# A minibinder against an actinomycete ferredoxin

The target was a ferredoxin from Actinomycetes: MAFFIAEPCTDIKDMSCVEECPVDCIYEGDRKLYINPVECIDCGACEPVCPVEAITTDRGATPEMASHKPDNARFFYERLPGRDEPLGNPGGAERIGPIGVDTPVISALPRVASTATQGTQVTTEQETR

The starting design was a 63-residue helical minibinder: NLRRLYLVIYYMRQVARAYIEARRAFSRRQRRRMKRFLRRRFNEYRRYLPEEIVRAVRRVLNA

In silico complex, binder last:
Amino acid sequence: MAFFIAEPCTDIKDMSCVEECPVDCIYEGDRKLYINPVECIDCGACEPVCPVEAITTDRGATPEMASHKPDNARFFYERLPGRDEPLGNPGGAERIGPIGVDTPVISALPRVASTATQGTQVTTEQETR
Amino acid sequence: NLRRLYLVIYYMRQVARAYIEARRAFSRRQRRRMKRFLRRRFNEYRRYLPEEIVRAVRRVLNA
């Protein structure tokens, strides 16, 4: 297990790493990119091009990043929402295109969520026409 | 500069080794992309590559 993509990629998906990967093993979820750990050849070409420094190895990972290694693997080997079977090792990201979903861990992360409006300020009926 | 050259040689070595030793683990599309990766960098860095890398890349490219 060589390289994986950690949380900072979420909602960024710069895609520079996809272009650099010689085996095309970086796959596109809805919010985040994922490295297939079986297809990865441990070359490291993807790491320096990530603008948010989301790509690392076990040795380079902070504690916060380390939990995303198993989550990168889950993207391929556990069933994703809306799918009957795990992705497995598709043999290249370009052919299969965007997957369009994420692992449960990534899906659960806050989006650009805001409670500022509180949503309950419905215009009243006395606001006539 | 020498640091970039060192990294490129390292990347090329890893790709060539993976292709030669485990090509059956890769799809035809992946193998084609691995060759493209090597060819581009071989053409750019040819004069600076160690002989072992030149031989390995040529073995992959069937040159």

The site centred on target loops carrying Pro22, Val23, Ile41 and Cys43, bordered by acidic residues and by Gly91 and Gly92. The binder met it with its first two helices and the loop between them. All structures and outcomes here were computed, not measured.

## The second helix and the face over Ile41

In the first round, Gln30Met decreased binding, according to the structural model. The binder's glutamine, in helix 2, had hydrogen-bonded to the backbone of target Val23 and rested against Gly91. Methionine touched both but lacked the amide for that bond, a plausible cost.

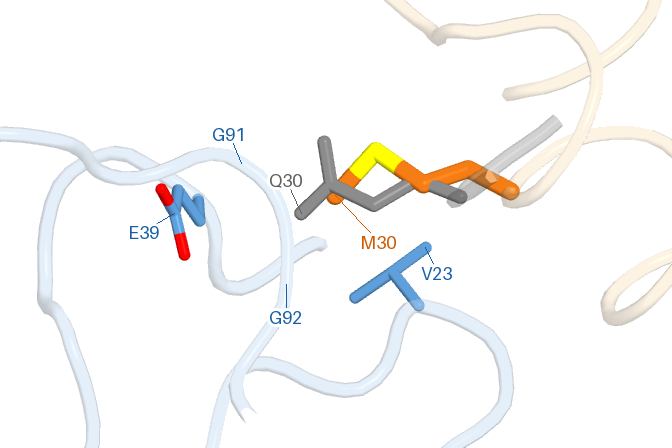
Gln30Met beside target Val23, Glu39, Gly91 and Gly92, with the old side chain gray, the new one orange and the target's residues blue. These views use one predicted model apiece and draw its polar contacts as dashes; the text goes by what most predictions agree on, which may be fewer bonds.

Next to the best design so far, still the starting one, Ala18Leu was predicted to bind far worse. The alanine, in helix 1, had sat against target Ile41, and with leucine no reliable placement of the binder emerged. There was probably too little room for the larger side chain.

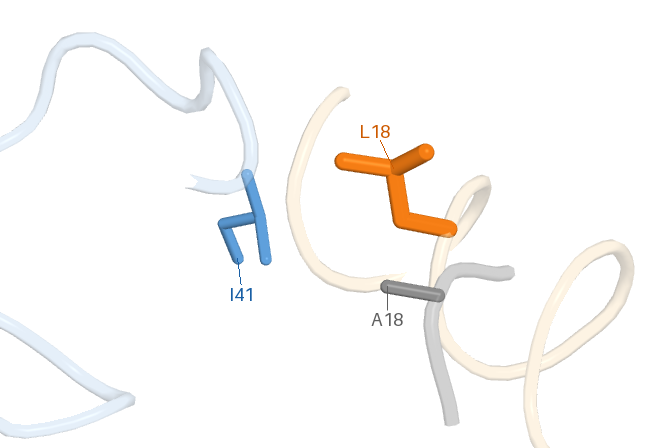
Ala18Leu beside target Ile41.

The Gln14His + Gln30Lys variant looked like a worse binder in the prediction. In helix 1, histidine kept glutamine's contact with target Cys43 and added Asp42. Lysine formed a salt bridge with target Glu39 but gave up the Val23 hydrogen bond, and binder Ser27 and Met34 lost their bonds to the target backbone. Neither edit could be blamed alone.

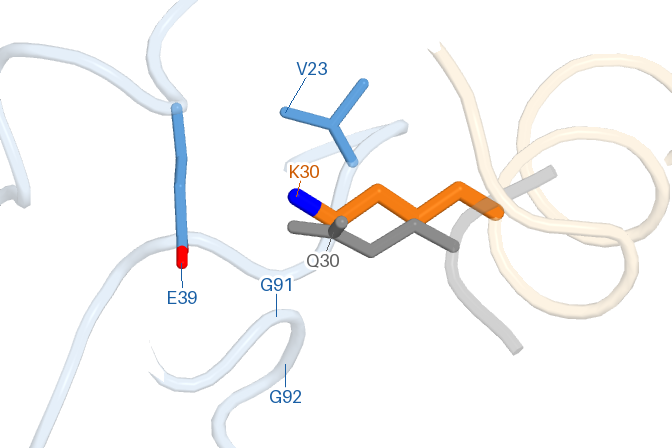
Gln30Lys beside target Val23, Glu39, Gly91 and Gly92.

Gln30Arg decreased modelled binding. Arginine kept the bond to target Val23 and added a salt bridge with Glu39, while binder Ser27 lost its bond to target Gly91. Preserving the Val23 bond was thus not enough, and glutamine's size may have mattered too.

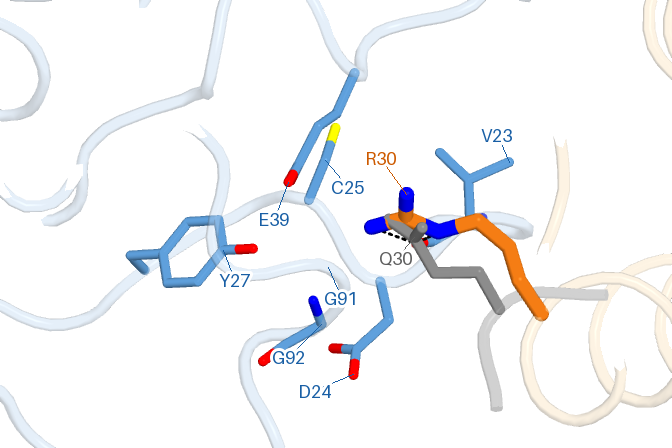
Gln30Arg among target Val23, Asp24, Glu39, Gly91 and Gly92.

Val15Met + Arg33Gln was predicted to bind far worse, and yielded no dependable complex. The valine, in helix 1, had covered target Pro22 and Ile41. The arginine, in helix 2, had bonded to the backbone of target Val18 and Cys21 and paired with Asp24, a combination hard for shorter, neutral glutamine to reproduce. Either edit could have been responsible.

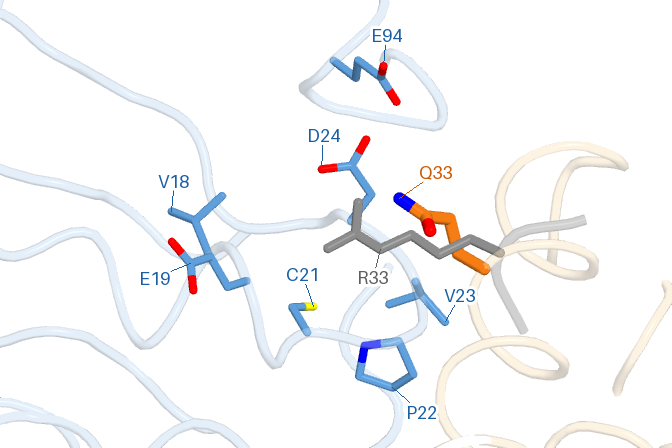
Arg33Gln near target Val18, Cys21, Pro22 and Asp24.

## The connecting loop and its neighbours

Ser27Thr + Ile53Val looked like neither a better nor a worse binder in the model, and was not kept. In the binder's loop, threonine only grazed target Gly91, where serine had made a hydrogen bond, so that bond seemed dispensable. Position 53, in helix 3, had no lasting target contact with either side chain.

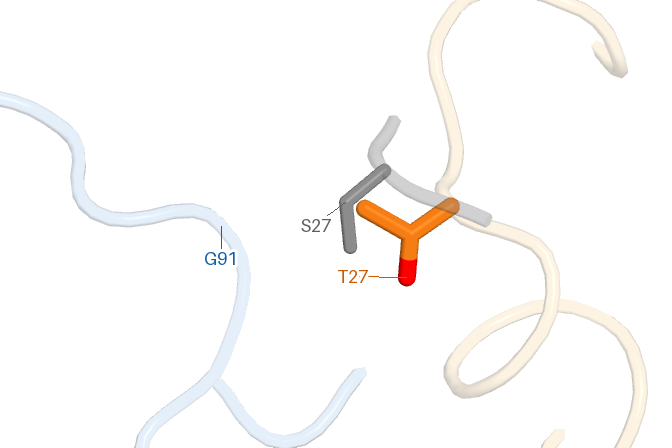
Ser27Thr beside target Gly91.

According to the structural model, Gln30Glu greatly decreased binding. No trustworthy arrangement remained to inspect. Glutamate has nearly glutamine's shape, but it cannot donate a hydrogen bond to the backbone of target Val23, and its charge was probably unwelcome near target Asp24 and Glu39.

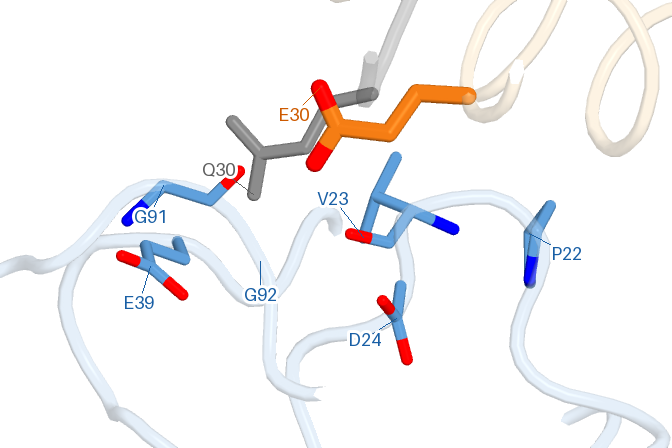
Gln30Glu near target Val23, Asp24, Glu39 and Gly91.

## Helix 1 along Pro22, Cys43 and Ala45

Next to the best design so far, Val15Phe was predicted to bind far worse. Valine's fit against target Pro22 and Ile41 gave way to an uncertain placement. Both side chains are hydrophobic, so the ring's bulk was the likely problem.

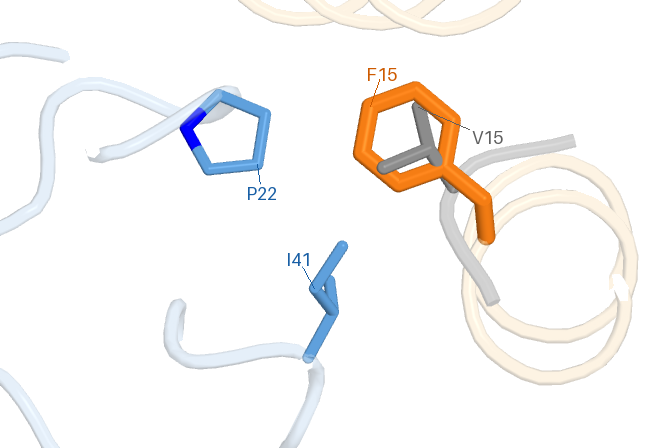
Val15Phe beside target Pro22 and Ile41.

Tyr11Glu looked like a better binder in the prediction, and became the best design so far. The tyrosine had lain across target Cys43, Gly44 and Ala45. Glutamate touched only Ala45, while binder Tyr10 came into contact with target Cys43. Removing the ring may have let helix 1 settle better, although the contacts did not establish this.

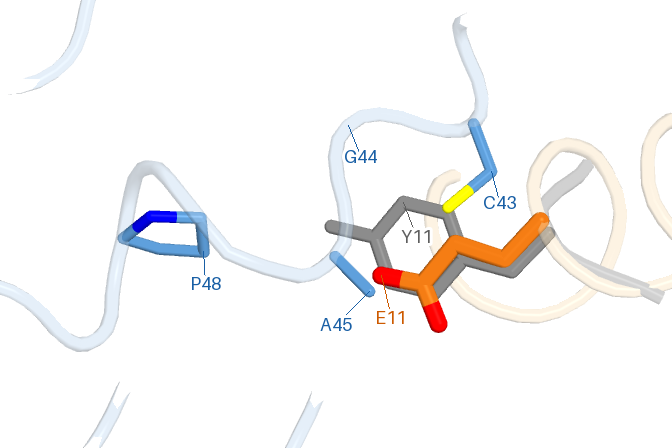
Tyr11Glu beside target Cys43, Gly44, Ala45 and Pro48.

Val15Asp + Arg41Leu, made on this new background, sharply decreased modelled binding and left no credible complex. Aspartate put a charge where valine had met nonpolar target Pro22 and Ile41. Leucine removed the helix 2 arginine that had formed a salt bridge with target Glu20. Both were plausible costs, and the round did not separate them.

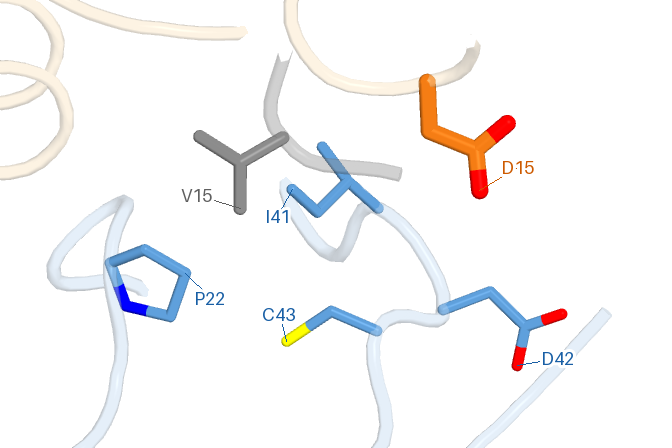
Val15Asp, laid onto the earlier design's pose, near target Pro22, Ile41, Asp42 and Cys43.

Tyr10Phe was predicted to bind about as well as the best design so far, and was not adopted. Both rings rested on target Cys43, suggesting that the hydroxyl added little.

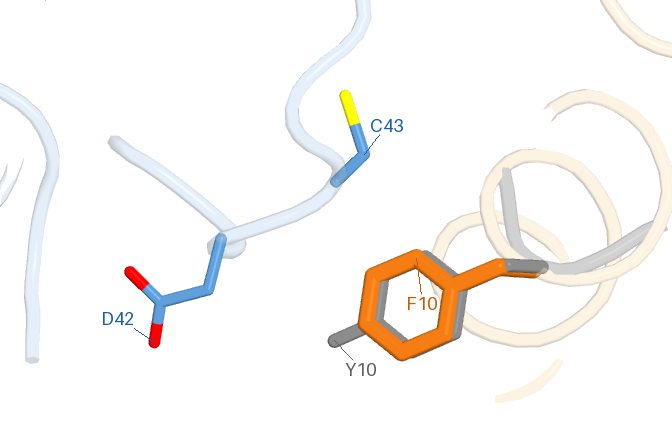
Tyr10Phe beside target Asp42 and Cys43.

## Helix 2 along Val23 and the glycine loop

Gln30Trp looked like a far worse binder in the model. Tryptophan kept glutamine's bond to target Val23, added one to Gly91 and reached Glu39, as did binder Arg24. However, binder Phe26 left target Val23, and binder Ser27 and Met34 lost their hydrogen bonds. The large ring apparently won its contacts by disturbing the surrounding fit.

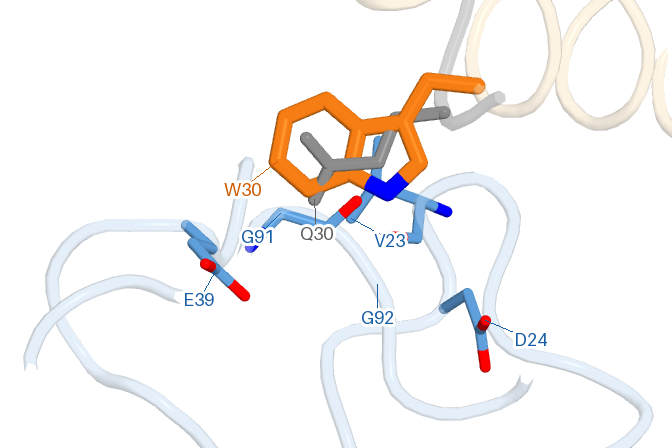
Gln30Trp among target Val23, Asp24, Glu39, Gly91 and Gly92.

Glu11Pro + Gln30Gly greatly decreased predicted binding. Proline kept the contact with target Ala45 and added Cys43, but glycine merely brushed Pro22, giving up Val23, Gly91 and Gly92. Binder Phe26 came off target Ile41, and binder Ser27 and Met34 again lost their bonds. Both new residues tend to destabilize helices, so either may have contributed.

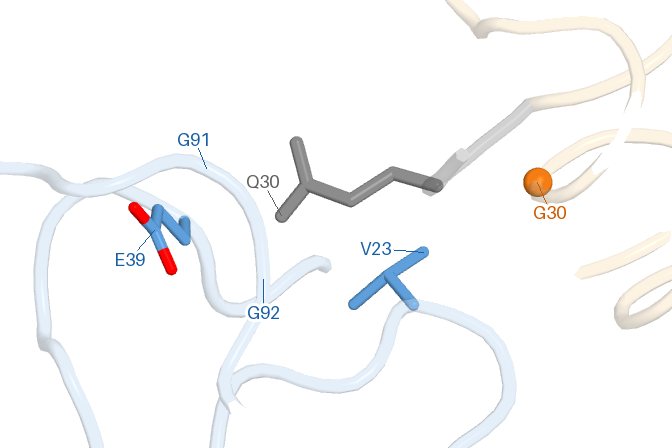
Gln30Gly near target Val23, Glu39, Gly91 and Gly92.

Next to the best design so far, Met34Ala was predicted to bind far worse. The main-chain hydrogen bond from this helix 2 position to target Pro22 survived, but the side-chain contact with Val23 vanished. That pointed to methionine's hydrophobic packing as the valuable part.

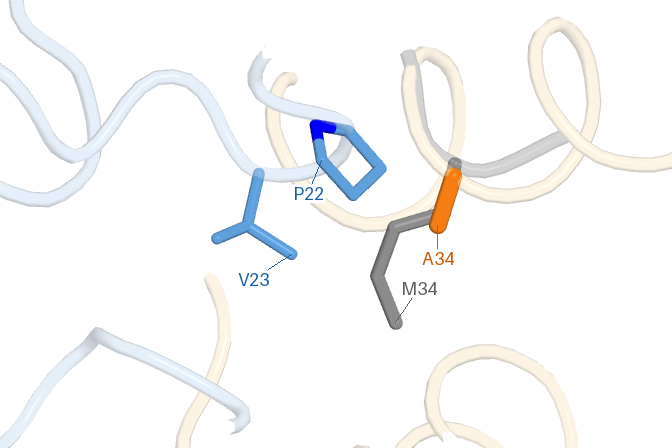
Met34Ala beside target Pro22 and Val23.

## The rim and the central patch

Leu7Arg + Arg29Ala looked like a better binder in the prediction, and both edits were carried forward. In helix 1, leucine had made no lasting contact, and arginine just reached target Pro48. In helix 2, Arg29 had lain against target Arg95, whereas alanine stayed clear. Relief of like-charge repulsion could have helped, as could a positive charge at position 7 facing an acidic target.

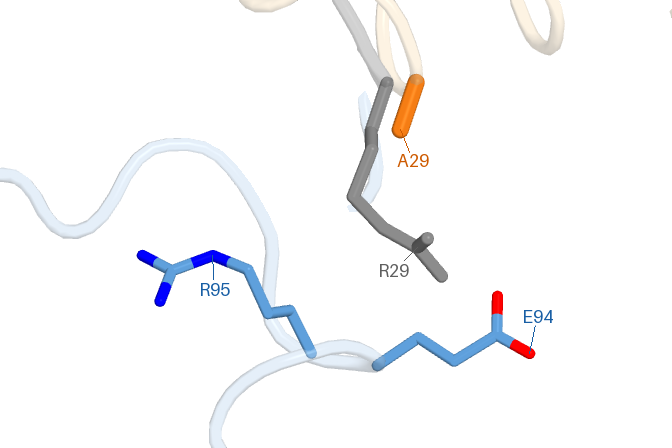
Arg29Ala near target Glu94 and Arg95.

According to the structural model, Arg7Lys + Val15Pro greatly decreased binding. Lysine grazed target Glu47 instead of Pro48. Proline still touched target Pro22 and Ile41, but binder Ala18 lost target Ile41 and binder Gln30 lost target Gly92. A proline distorting helix 1 was the likelier cause, though it was not tested alone.

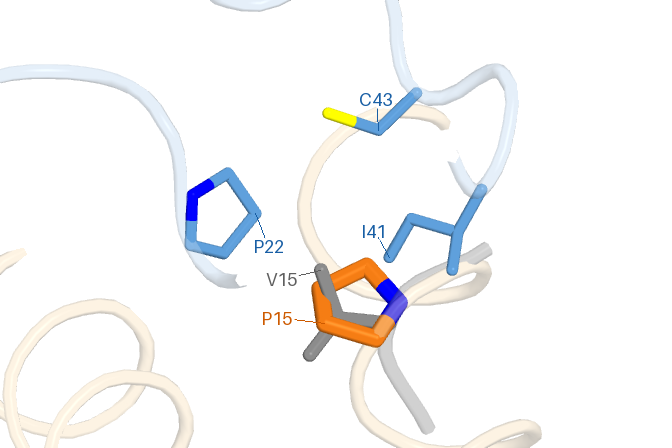
Val15Pro beside target Pro22, Ile41 and Cys43.

Val15Tyr + Ala18Val was predicted to bind far worse than the best design so far, with no convincing placement. Both edits enlarged residues that had sat against target Ile41, echoing the apparent crowding by Val15Phe and Ala18Leu.

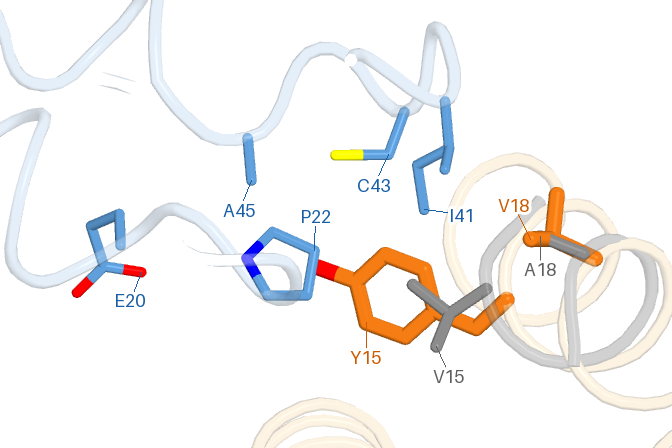
Val15Tyr + Ala18Val near target Pro22, Ile41, Cys43 and Ala45.

Gln14Arg + Met34Thr looked like a worse binder in the model. Arginine kept the contact with target Cys43, bonded to the Ile41 backbone and paired with Asp42, but binder Tyr10 lost its hold on target Asp42 and Cys43. Threonine added a bond to the backbone of target Pro22 yet, like alanine, missed Val23. The polar gains apparently did not repay the lost packing.

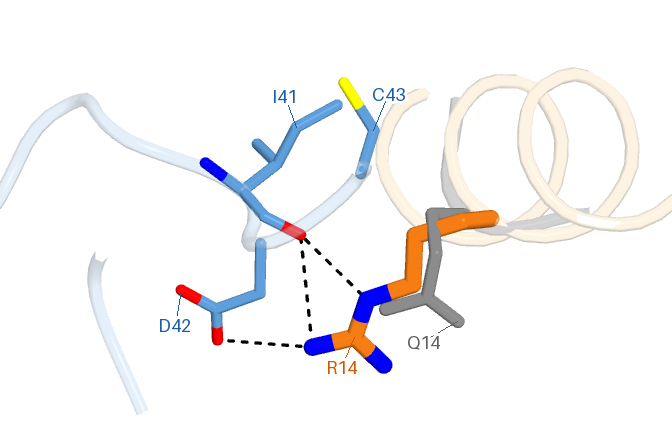
Gln14Arg beside target Ile41, Asp42 and Cys43.

Arg7Ile decreased modelled binding. Arginine had only skimmed target Pro48, and isoleucine made no lasting contact. So small a change explained little, but longer-range attraction to acidic residues such as target Glu47 may have been lost.

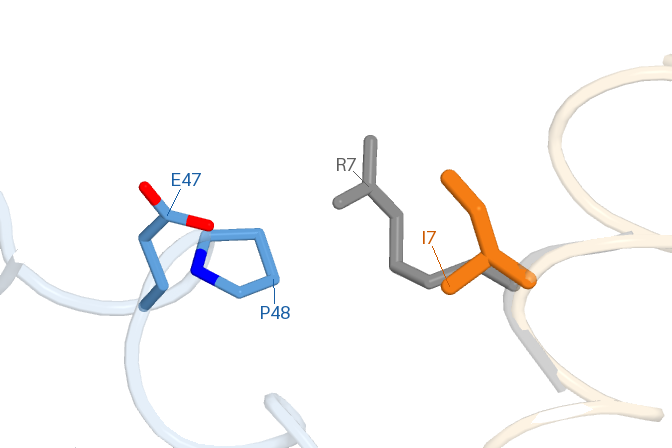
Arg7Ile near target Glu47 and Pro48.

## What this target wants from a binder

The best design overall carried Leu7Arg + Tyr11Glu + Arg29Ala. It was predicted to bind far better than the starting design, with a confidently modelled interface.

Its sequence was: NLRRLYRVIYEMRQVARAYIEARRAFSRAQRRRMKRFLRRRFNEYRRYLPEEIVRAVRRVLNA

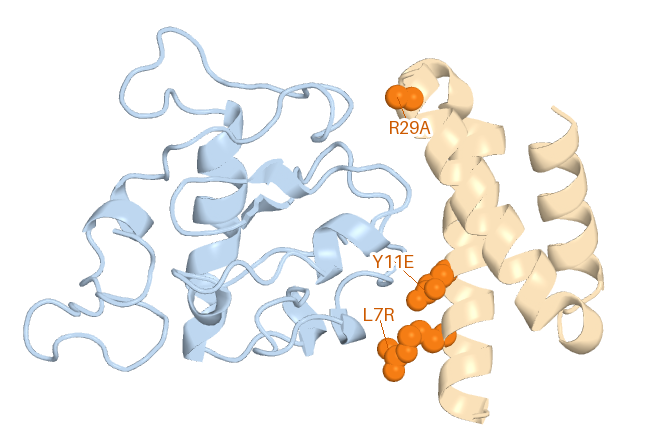
The final complex, with the target pale blue, the binder pale orange and the side chains that differ from the start as orange spheres.

The predictions favored a close hydrophobic fit over target Pro22, Val23 and Ile41, with compact Val15 and Ala18 on the binder and the long side chain of Met34. Binder Phe26 and Phe37 completed this patch but were never edited. At binder position 30, neutral glutamine, bonded to the target's Val23 backbone, beat every alternative tried. Binder Arg33 and Arg41 supplied polar anchors, although each was changed only alongside Val15.

At the binder's rim, the predictions favored glutamate over tyrosine at 11 and arginine over isoleucine at 7, and accepted either aromatic ring tried at 10. Alanine at 29, away from target Arg95, may also have helped.

They argued against bulk at binder positions 15 and 18, shortening Met34, replacing Gln30 and, less certainly, proline within helix 1. Extra salt bridges or hydrogen bonds did not improve predicted binding when they came at the expense of the neighbouring fit.